A binder for this STAS/SEC14 domain-containing protein from Pontibacter faces a chemically mixed site. Its helices display methionines, other aliphatic side chains and a tryptophan among acidic and polar residues. Covering greasy surface is generally favorable, but burying a charge without a partner is costly.

Target sequence: MPELRIIYQSDHFKIEADDALAYVRTEWLHPVDDEQFMLESMRSHATVTATRAEKMLMNAEFVSAVSPVTKDWLANIYYDLFTHTSLKKMARVMPDNLFRKLAMESVVARAEATDELTYEIRDFPSEEEAVNWLLER

Starting nanobody: EVQLVESGGGLVQPGRSLTLSCAASGFTVSTAWMGWYRQAPGKQRELVAAIFATLKMYADSVKGRFTISRDNAKNSIYLQMNSLRPEDTALYYCAAYRPRRGGGIYWGQGTQVTVSS

Folding the sequences together gives this model.
């Protein structure tokens, strides 16, 4: 199991890392507006870059609903940014809310449709399942 | 060919204002993810402000003081910097992200802003 150190923590977002496993964990703690969502999303990318992480977990159970323009930014920009990093796998722990879950899945489907991503994204109902996938050989 | 040319930097006293400009060529700014980054001596380059379509974002340290804007007719972005502080002293870079093959983050050469009392 990962032994995590805190890289960043605020009222709404936490980033942790295990350097030995090349692993970064992010977690949304509270809903935020679109601007704060983009700020923390960019911080997560900066952290993956700086740590040279190969595995990323995003605990999105409490992720906010975002605007259509922010969904466009995610689909066209954010997920593509990781193609210029060391990342190999991204696991997302999904919210229980069906509409929010479907919206998140739709955004990644758009990003993957380009066939340009250099890493694999998978969605899970629990963090345990996500971590098991990220750490398998 | 993508090219970004910054201008508008200089030496100013605390509390004063500056406007930075970035003229882009080789792509259309209206649909691009573009922004301003800064790098202070001894520090890592950090995102200051960014724009994508109608969406704007600002680092916490500049929110309320800096405003990013875009002029599609001039194919340019701007950074209005008000109430400047000594900690705003940095080399400011215009950046554009180009997805797909041959893409990535493109950088201007930077324009120096020095805020000194």
């Amino acid at each position: 199991m990962p032994e995590l150190r805190i890289i960043y923590q605020s009222d709404h977002f936490k980033i942790e890392a295990d350097d030995a496993l090349a692993y970064v964990r992010t977690e949304w703690l509270h809903p935020v507006d679109d601007e704060q969502f983009m700020l923390e999303s960019m911080r997560s990318h900066a952290t993956v870059t700086a740590t040279r992480a190969e595995k990323m977990l995003m605990n999105a159970e409490f992720v906010s609903a975002v605007s259509p323009v922010t969904k466009d930014w995610l689909a066209n920009i954010y997920y593509d940014l990781f193609t210029h990093t060391s990342l190999k796998k991204m696991a997302r722990v999904m919210p229980d809310n069906l509409f929010r879950k479907l919206a998140m899945e739709s955004v990644v489907a758009r990003a993957e449709a380009t066939d340009e991503l250099t890493y694999e994204i998978r969605d899970f109902p629990s963090e345990e399942e996500a971590v098991n996938w990220l750490l398998e050989r | 060919e993508v090219q970004l040319v910054e201008s508008g930097g200089g030496l100013v006293q605390p509390g004063r204002s500056l406007t930075l400009s970035c003229a882009a060529s080789g792509f259309t700014v209206s649909t691009a993810w573009m922004g301003w980054y800064r790098q202070a001596p001894g520090k890592q380059r950090e995102l200051v402000a960014a724009i994508f379509a109608t969406l704007k974002m600002y680092a916490d340290s500049v929110k309320g003081r800096f405003t990013i804007s875009r002029d599609n007719a001039k194919n340019s972005i701007y950074l209005q910097m008000n109430s400047l502080r000594p900690e705003d002293t940095a080399l400011y870079y215009c950046a554009a992200y180009r997805p797909r093959r041959g893409g990535g983050i493109y950088w201007g050469q930077g324009t120096q802003v020095t805020v000194s009392s």

All structures and binding effects here are computed, not measured at the bench. Numbering runs sequentially along each chain rather than by an antibody scheme. Each step applies swaps to the template, the best binder so far.

## Step 1: Positions 53 and 100

Problem: Does Ala53→Val + Arg100→Lys reduce affinity for the target?

Solution: No, predicted affinity is about the same, and the template stays. Position 53 in CDR2 only grazes target Val69 either way. In CDR3, Arg100 rests against target Glu116, whereas Lys100 meets target Thr114 and makes a backbone hydrogen bond to Asp80, apparently an even trade.

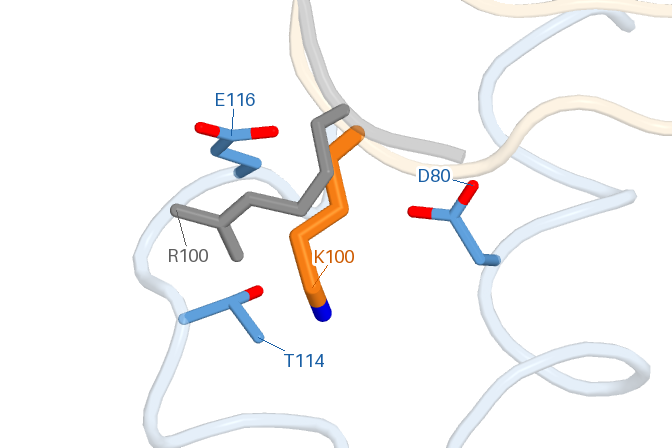
Arg100→Lys near target Asp80, Thr114 and Glu116, with the old side chain gray, the new one orange and target residues blue. These views use one predicted model apiece and draw its polar contacts as dashes; some don't hold up in repeat predictions, and the text doesn't count them.

## Step 2: Positions 52 and 100

Problem: What happens to binding when the binder carries Phe52→His + Arg100→Leu?

Solution: Predicted binding deteriorates sharply, with no reliable pose. The template's Phe52 nestles against target Val69, Asp72, Trp73 and Ile77. Smaller, more polar histidine may suit that largely greasy patch poorly, though Leu100 could share the blame.

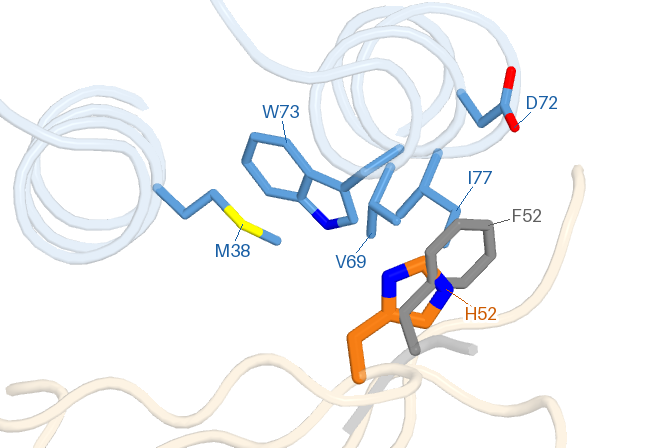
Phe52→His among target Val69, Asp72, Trp73 and Ile77.

## Step 3: Positions 52 and 99

Problem: Can you tell whether Phe52→Tyr + Pro99→Tyr improves affinity?

Solution: Yes, predicted affinity improves, and both swaps enter the template. Tyr52 keeps the ring's contacts and adds a hydrogen bond to target Asp72. Tyr99 leans on target Asn76, which proline only brushed. Binder Ile105 also reaches target Leu81, while Tyr97 loses its bond to the backbone of target Asp80. Neither swap can be credited alone.

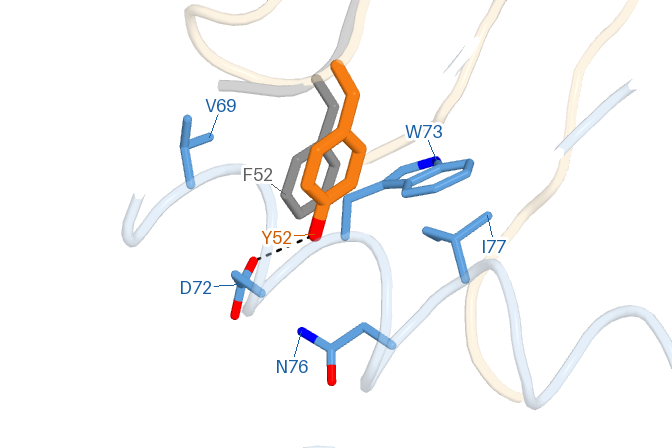
Phe52→Tyr beside target Val69, Asp72, Trp73 and Ile77.

## Step 4: Positions 55 and 100

Problem: Is binding lower or higher after Leu55→Phe + Arg100→Val?

Solution: Much lower, as modelled. Leu55 spans target Asp34, Met38, Val69 and Thr70. Phenylalanine gains Glu35 but abandons the last two, suggesting that its flat ring fits this space badly. Val100 loses arginine's contact with target Thr114 and finds no lasting replacement.

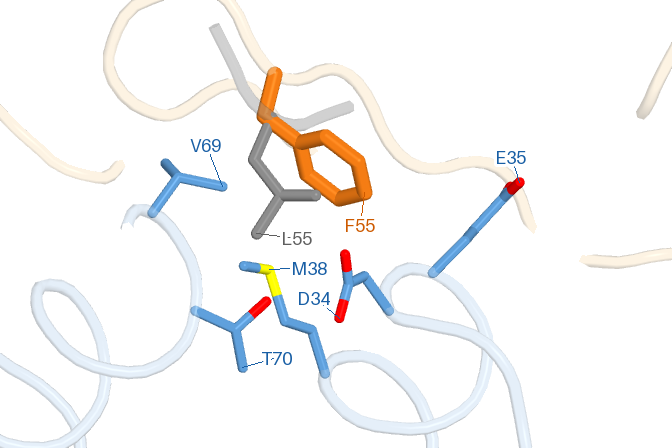
Leu55→Phe with target Asp34, Glu35, Met38, Val69 and Thr70.

## Step 5: Positions 52 and 104

Problem: Would Tyr52→Trp + Gly104→Asn disrupt binding?

Solution: Yes, binding is predicted to weaken. Trp52 keeps target Trp73 and Ile77 but loses Val69 and Asp72, hydrogen bond included, perhaps because the double ring is too bulky. New hydrogen bonds to target His84, from Asn104 and the Gly103 backbone, do not appear to compensate.

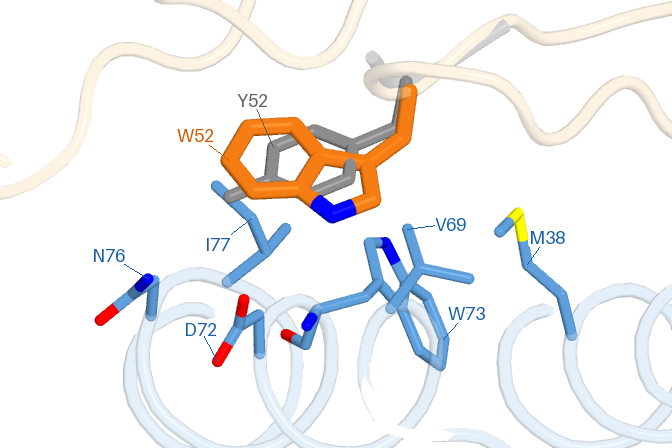
Tyr52→Trp facing target Val69, Asp72, Trp73 and Ile77.

## Step 6: Positions 52 and 55

Problem: Is Tyr52→Asp + Leu55→Gly an improvement or a regression over the template?

Solution: A large predicted regression, without a trustworthy pose. Two side chains that cover target Met38, Val69, Trp73 and Ile77 between them are lost together. Aspartate would also sit near target Asp72, where like charges may repel.

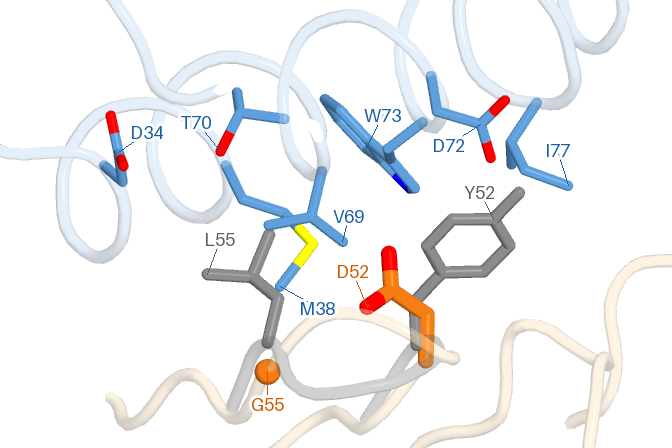
Tyr52→Asp + Leu55→Gly laid onto the template's pose, near target Met38, Val69, Asp72 and Trp73.

## Step 7: Positions 97 and 100

Problem: Does Tyr97→Asn + Arg100→His reduce affinity?

Solution: No, computed affinity is roughly level, and the template stays. Asn97 keeps target Ile77 and Leu81 but gives up tyrosine's packing and hydrogen bonds with Asp80 and His84. His100 touches target Thr114 as arginine does. Despite its many contacts, Tyr97 seems dispensable.

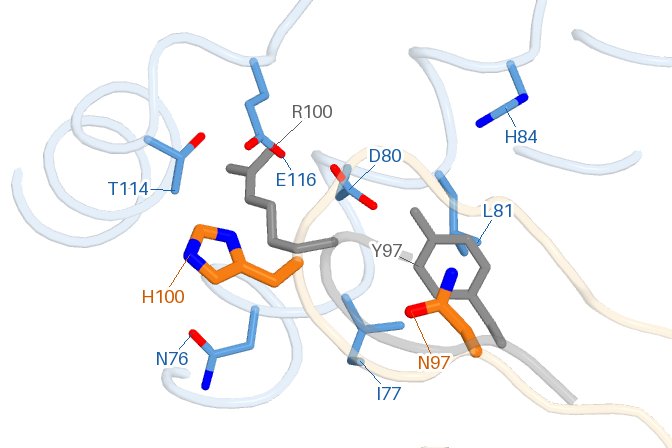
Tyr97→Asn + Arg100→His with target Ile77, Asp80, Leu81, His84 and Thr114.

## Step 8: Positions 55 and 105

Problem: What happens to binding with Leu55→His + Ile105→Ser?

Solution: It is expected to deteriorate. His55 hydrogen-bonds to target Glu35 but leaves Asp34 and Thr70, and binder Tyr58 loses its own backbone bond to Glu35. Ser105 scarcely reaches target Leu81. Lost hydrophobic packing may outweigh the polar gains, which include a salt bridge from binder Arg101 to target Glu116.

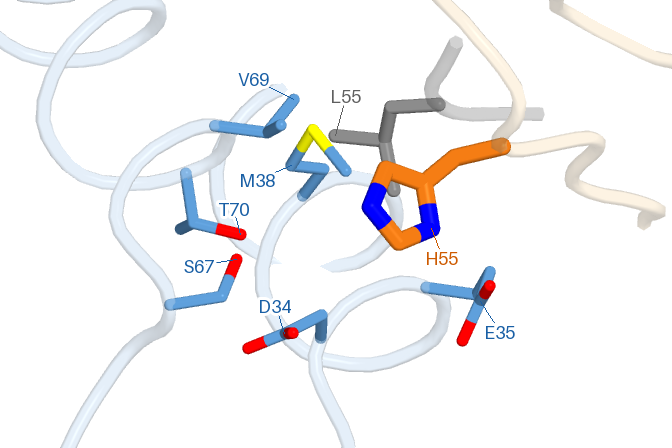
Leu55→His near target Asp34, Glu35, Met38, Val69 and Thr70.

## Step 9: Positions 52 and 99

Problem: Could you say whether Tyr52→Asn + Tyr99→His improves affinity?

Solution: No, predicted affinity drops steeply, and no dependable complex emerges. Small, polar asparagine probably cannot replace a ring against target Val69, Trp73 and Ile77, although the effect of His99 cannot be separated out.

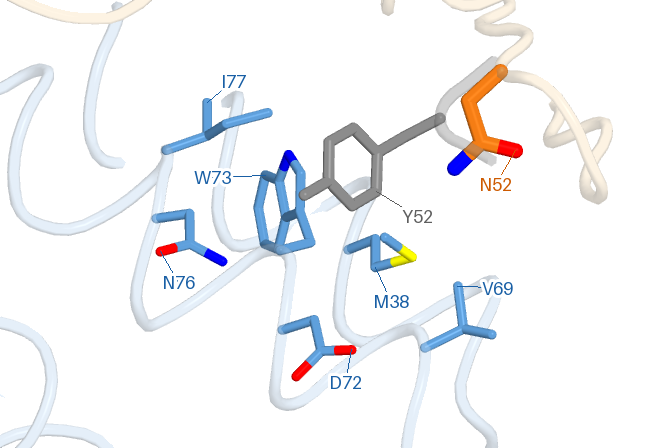
Tyr52→Asn beside target Val69, Asp72, Trp73 and Ile77.

## Step 10: Positions 57 and 105

Problem: Is binding lower or higher after Met57→Tyr + Ile105→Asn?

Solution: Far lower, by prediction. Tyr57 keeps target Met38 and Leu39 but loses Glu35, and Asn105 only skims target Leu81. Binder Leu47, Tyr52 and Tyr58 also lose interactions with target Met42, Asp72 and Glu35, respectively. A rigid ring at 57 may displace its neighbors, though either swap could be responsible.

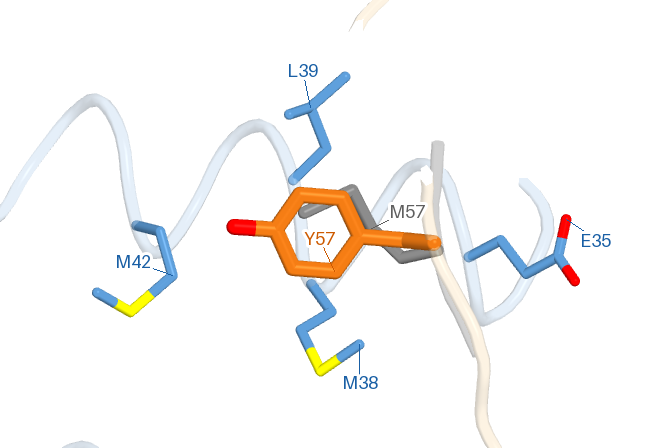
Met57→Tyr with target Glu35, Met38, Leu39 and Met42.

## Step 11: Positions 52 and 103

Problem: Would Tyr52→Phe + Gly103→Thr disrupt binding?

Solution: No, modelled binding looks undisturbed, and the template is kept. Phe52 preserves the ring's packing without the hydrogen bond to target Asp72, while Thr103, like glycine, hardly meets target His84. Binder Tyr58 and Lys63 lose their links to target Glu35 at no evident cost. At 52, the ring seems to matter more than the hydroxyl.

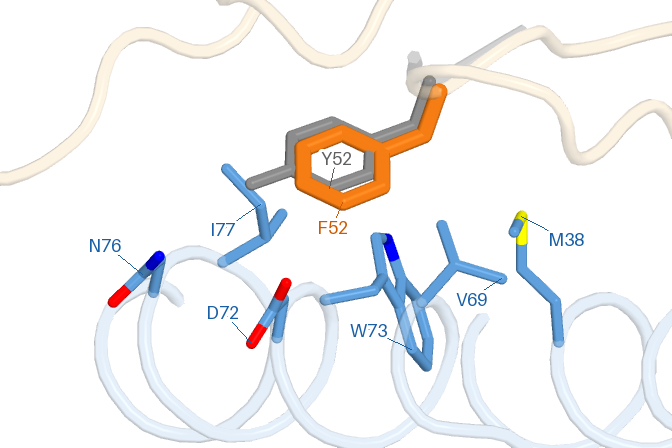
Tyr52→Phe among target Val69, Asp72, Trp73 and Ile77.

## Step 12: Positions 52 and 97

Problem: For binding, is Tyr52→Asn + Tyr97→Thr an improvement or a regression?

Solution: A severe predicted regression, leaving no credible pose to inspect. Position 97 tolerates losing its ring in step 7, whereas Asn52 also accompanies the collapse in step 9, making it the likelier cause.

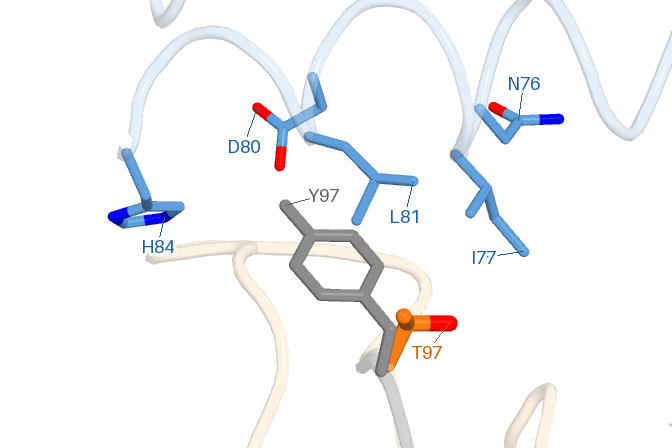
Tyr97→Thr near target Ile77, Asp80, Leu81 and His84.

## Step 13: Positions 99 and 100

Problem: Does Tyr99→Phe + Arg100→Ile reduce affinity?

Solution: Yes, computed affinity falls. The template's pair touches target Asn76 and Thr114, but neither replacement holds a stable contact, and binder Tyr52 stops packing against target Asp72. This stretch of CDR3 faces polar residues, so it may need polar groups of its own.

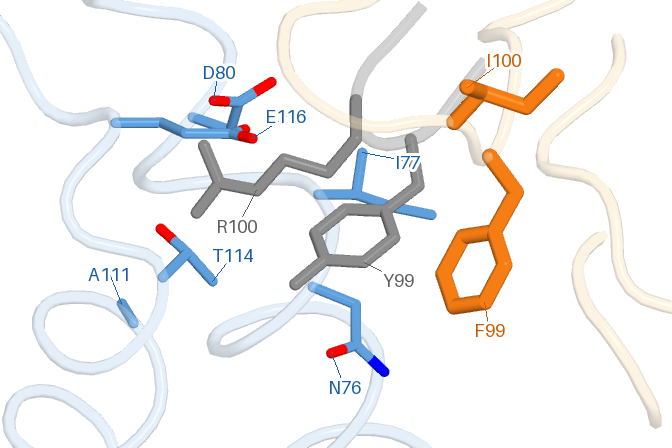
Tyr99→Phe + Arg100→Ile with target Asn76, Asp80, Thr114 and Glu116.

## Step 14: Positions 97 and 99

Problem: What happens to binding when the binder carries Tyr97→Thr + Tyr99→Ser?

Solution: Predicted binding improves, and both swaps join the template. Thr97 retains only target Ile77 and Leu81, Ser99 merely brushes target Asn76 and Ile77, and binder Ile105 leaves Leu81. However, binder Arg100 now hydrogen-bonds to target Asn76, including backbone to backbone, and Gly102 makes a backbone bond to target Asp80. Smaller side chains plausibly let the loop settle against the helix.

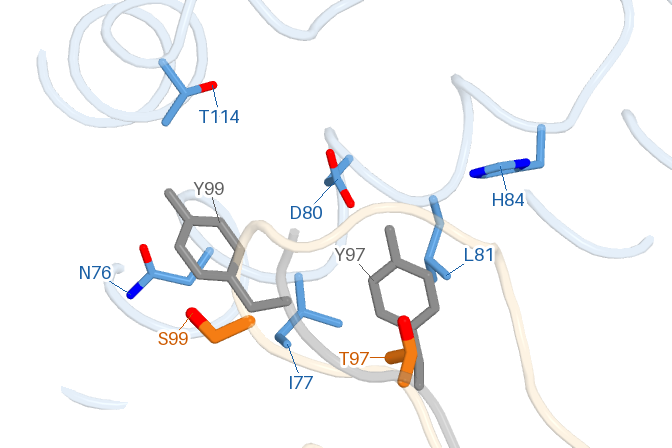
Tyr97→Thr + Tyr99→Ser beside target Asn76, Ile77, Asp80 and Leu81.

## Step 15: Positions 33 and 57

Problem: Can you tell whether Trp33→Phe + Met57→Ala improves affinity?

Solution: Yes, modelled affinity improves, and both swaps are kept. Phe33 in CDR1 covers target Met38, Met42, Trp73 and Ile77 just as tryptophan does, and Ala57 retains target Glu35 and Leu39. Framework Leu47 gains target Leu39. Less bulk may allow a closer fit, but such similar contacts explain little.

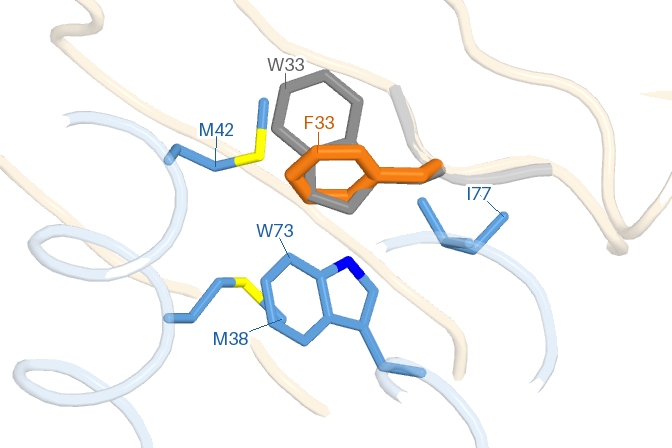
Trp33→Phe with target Met38, Met42, Trp73 and Ile77.

## What the target wants

The best design carries Trp33→Phe + Phe52→Tyr + Met57→Ala + Tyr97→Thr + Pro99→Ser. It has a confidently modelled interface and is predicted to bind far better than the start.

Final nanobody: EVQLVESGGGLVQPGRSLTLSCAASGFTVSTAFMGWYRQAPGKQRELVAAIYATLKAYADSVKGRFTISRDNAKNSIYLQMNSLRPEDTALYYCAATRSRRGGGIYWGQGTQVTVSS

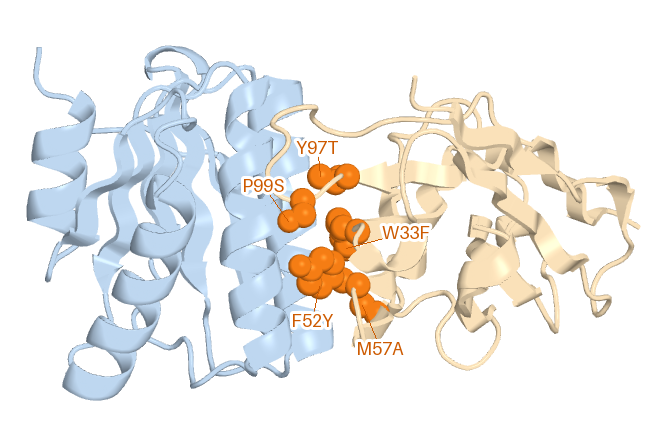
The final complex, with the target pale blue, the binder pale orange and side chains that differ from the start as orange spheres.

Because the swaps come in pairs, preferences at single positions are inferences. The predictions favor a hydrophobic center on the binder: tyrosine or phenylalanine at 52 against target Val69, Trp73 and Ile77, phenylalanine at 33 reaching across to target Met38 and Met42, and leucine at 55 bridging target Met38 and Val69.

Around that center they favor compact side chains, namely alanine at 57, threonine at 97 and serine at 99, with a polar residue at 100. In this arrangement CDR3 hydrogen-bonds to target Asn76, Asp80 and His84, largely through backbone. Binder Leu47 covers target Leu39 and Met42, while Tyr58 and Lys63 engage target Glu35.

The predictions disfavor designs with smaller polar residues or tryptophan at 52, rings or glycine at 55, tyrosine at 57, aliphatic residues at 100, or small polar residues at 105. Extra hydrogen bonds do not appear to rescue a design that gives up its central packing.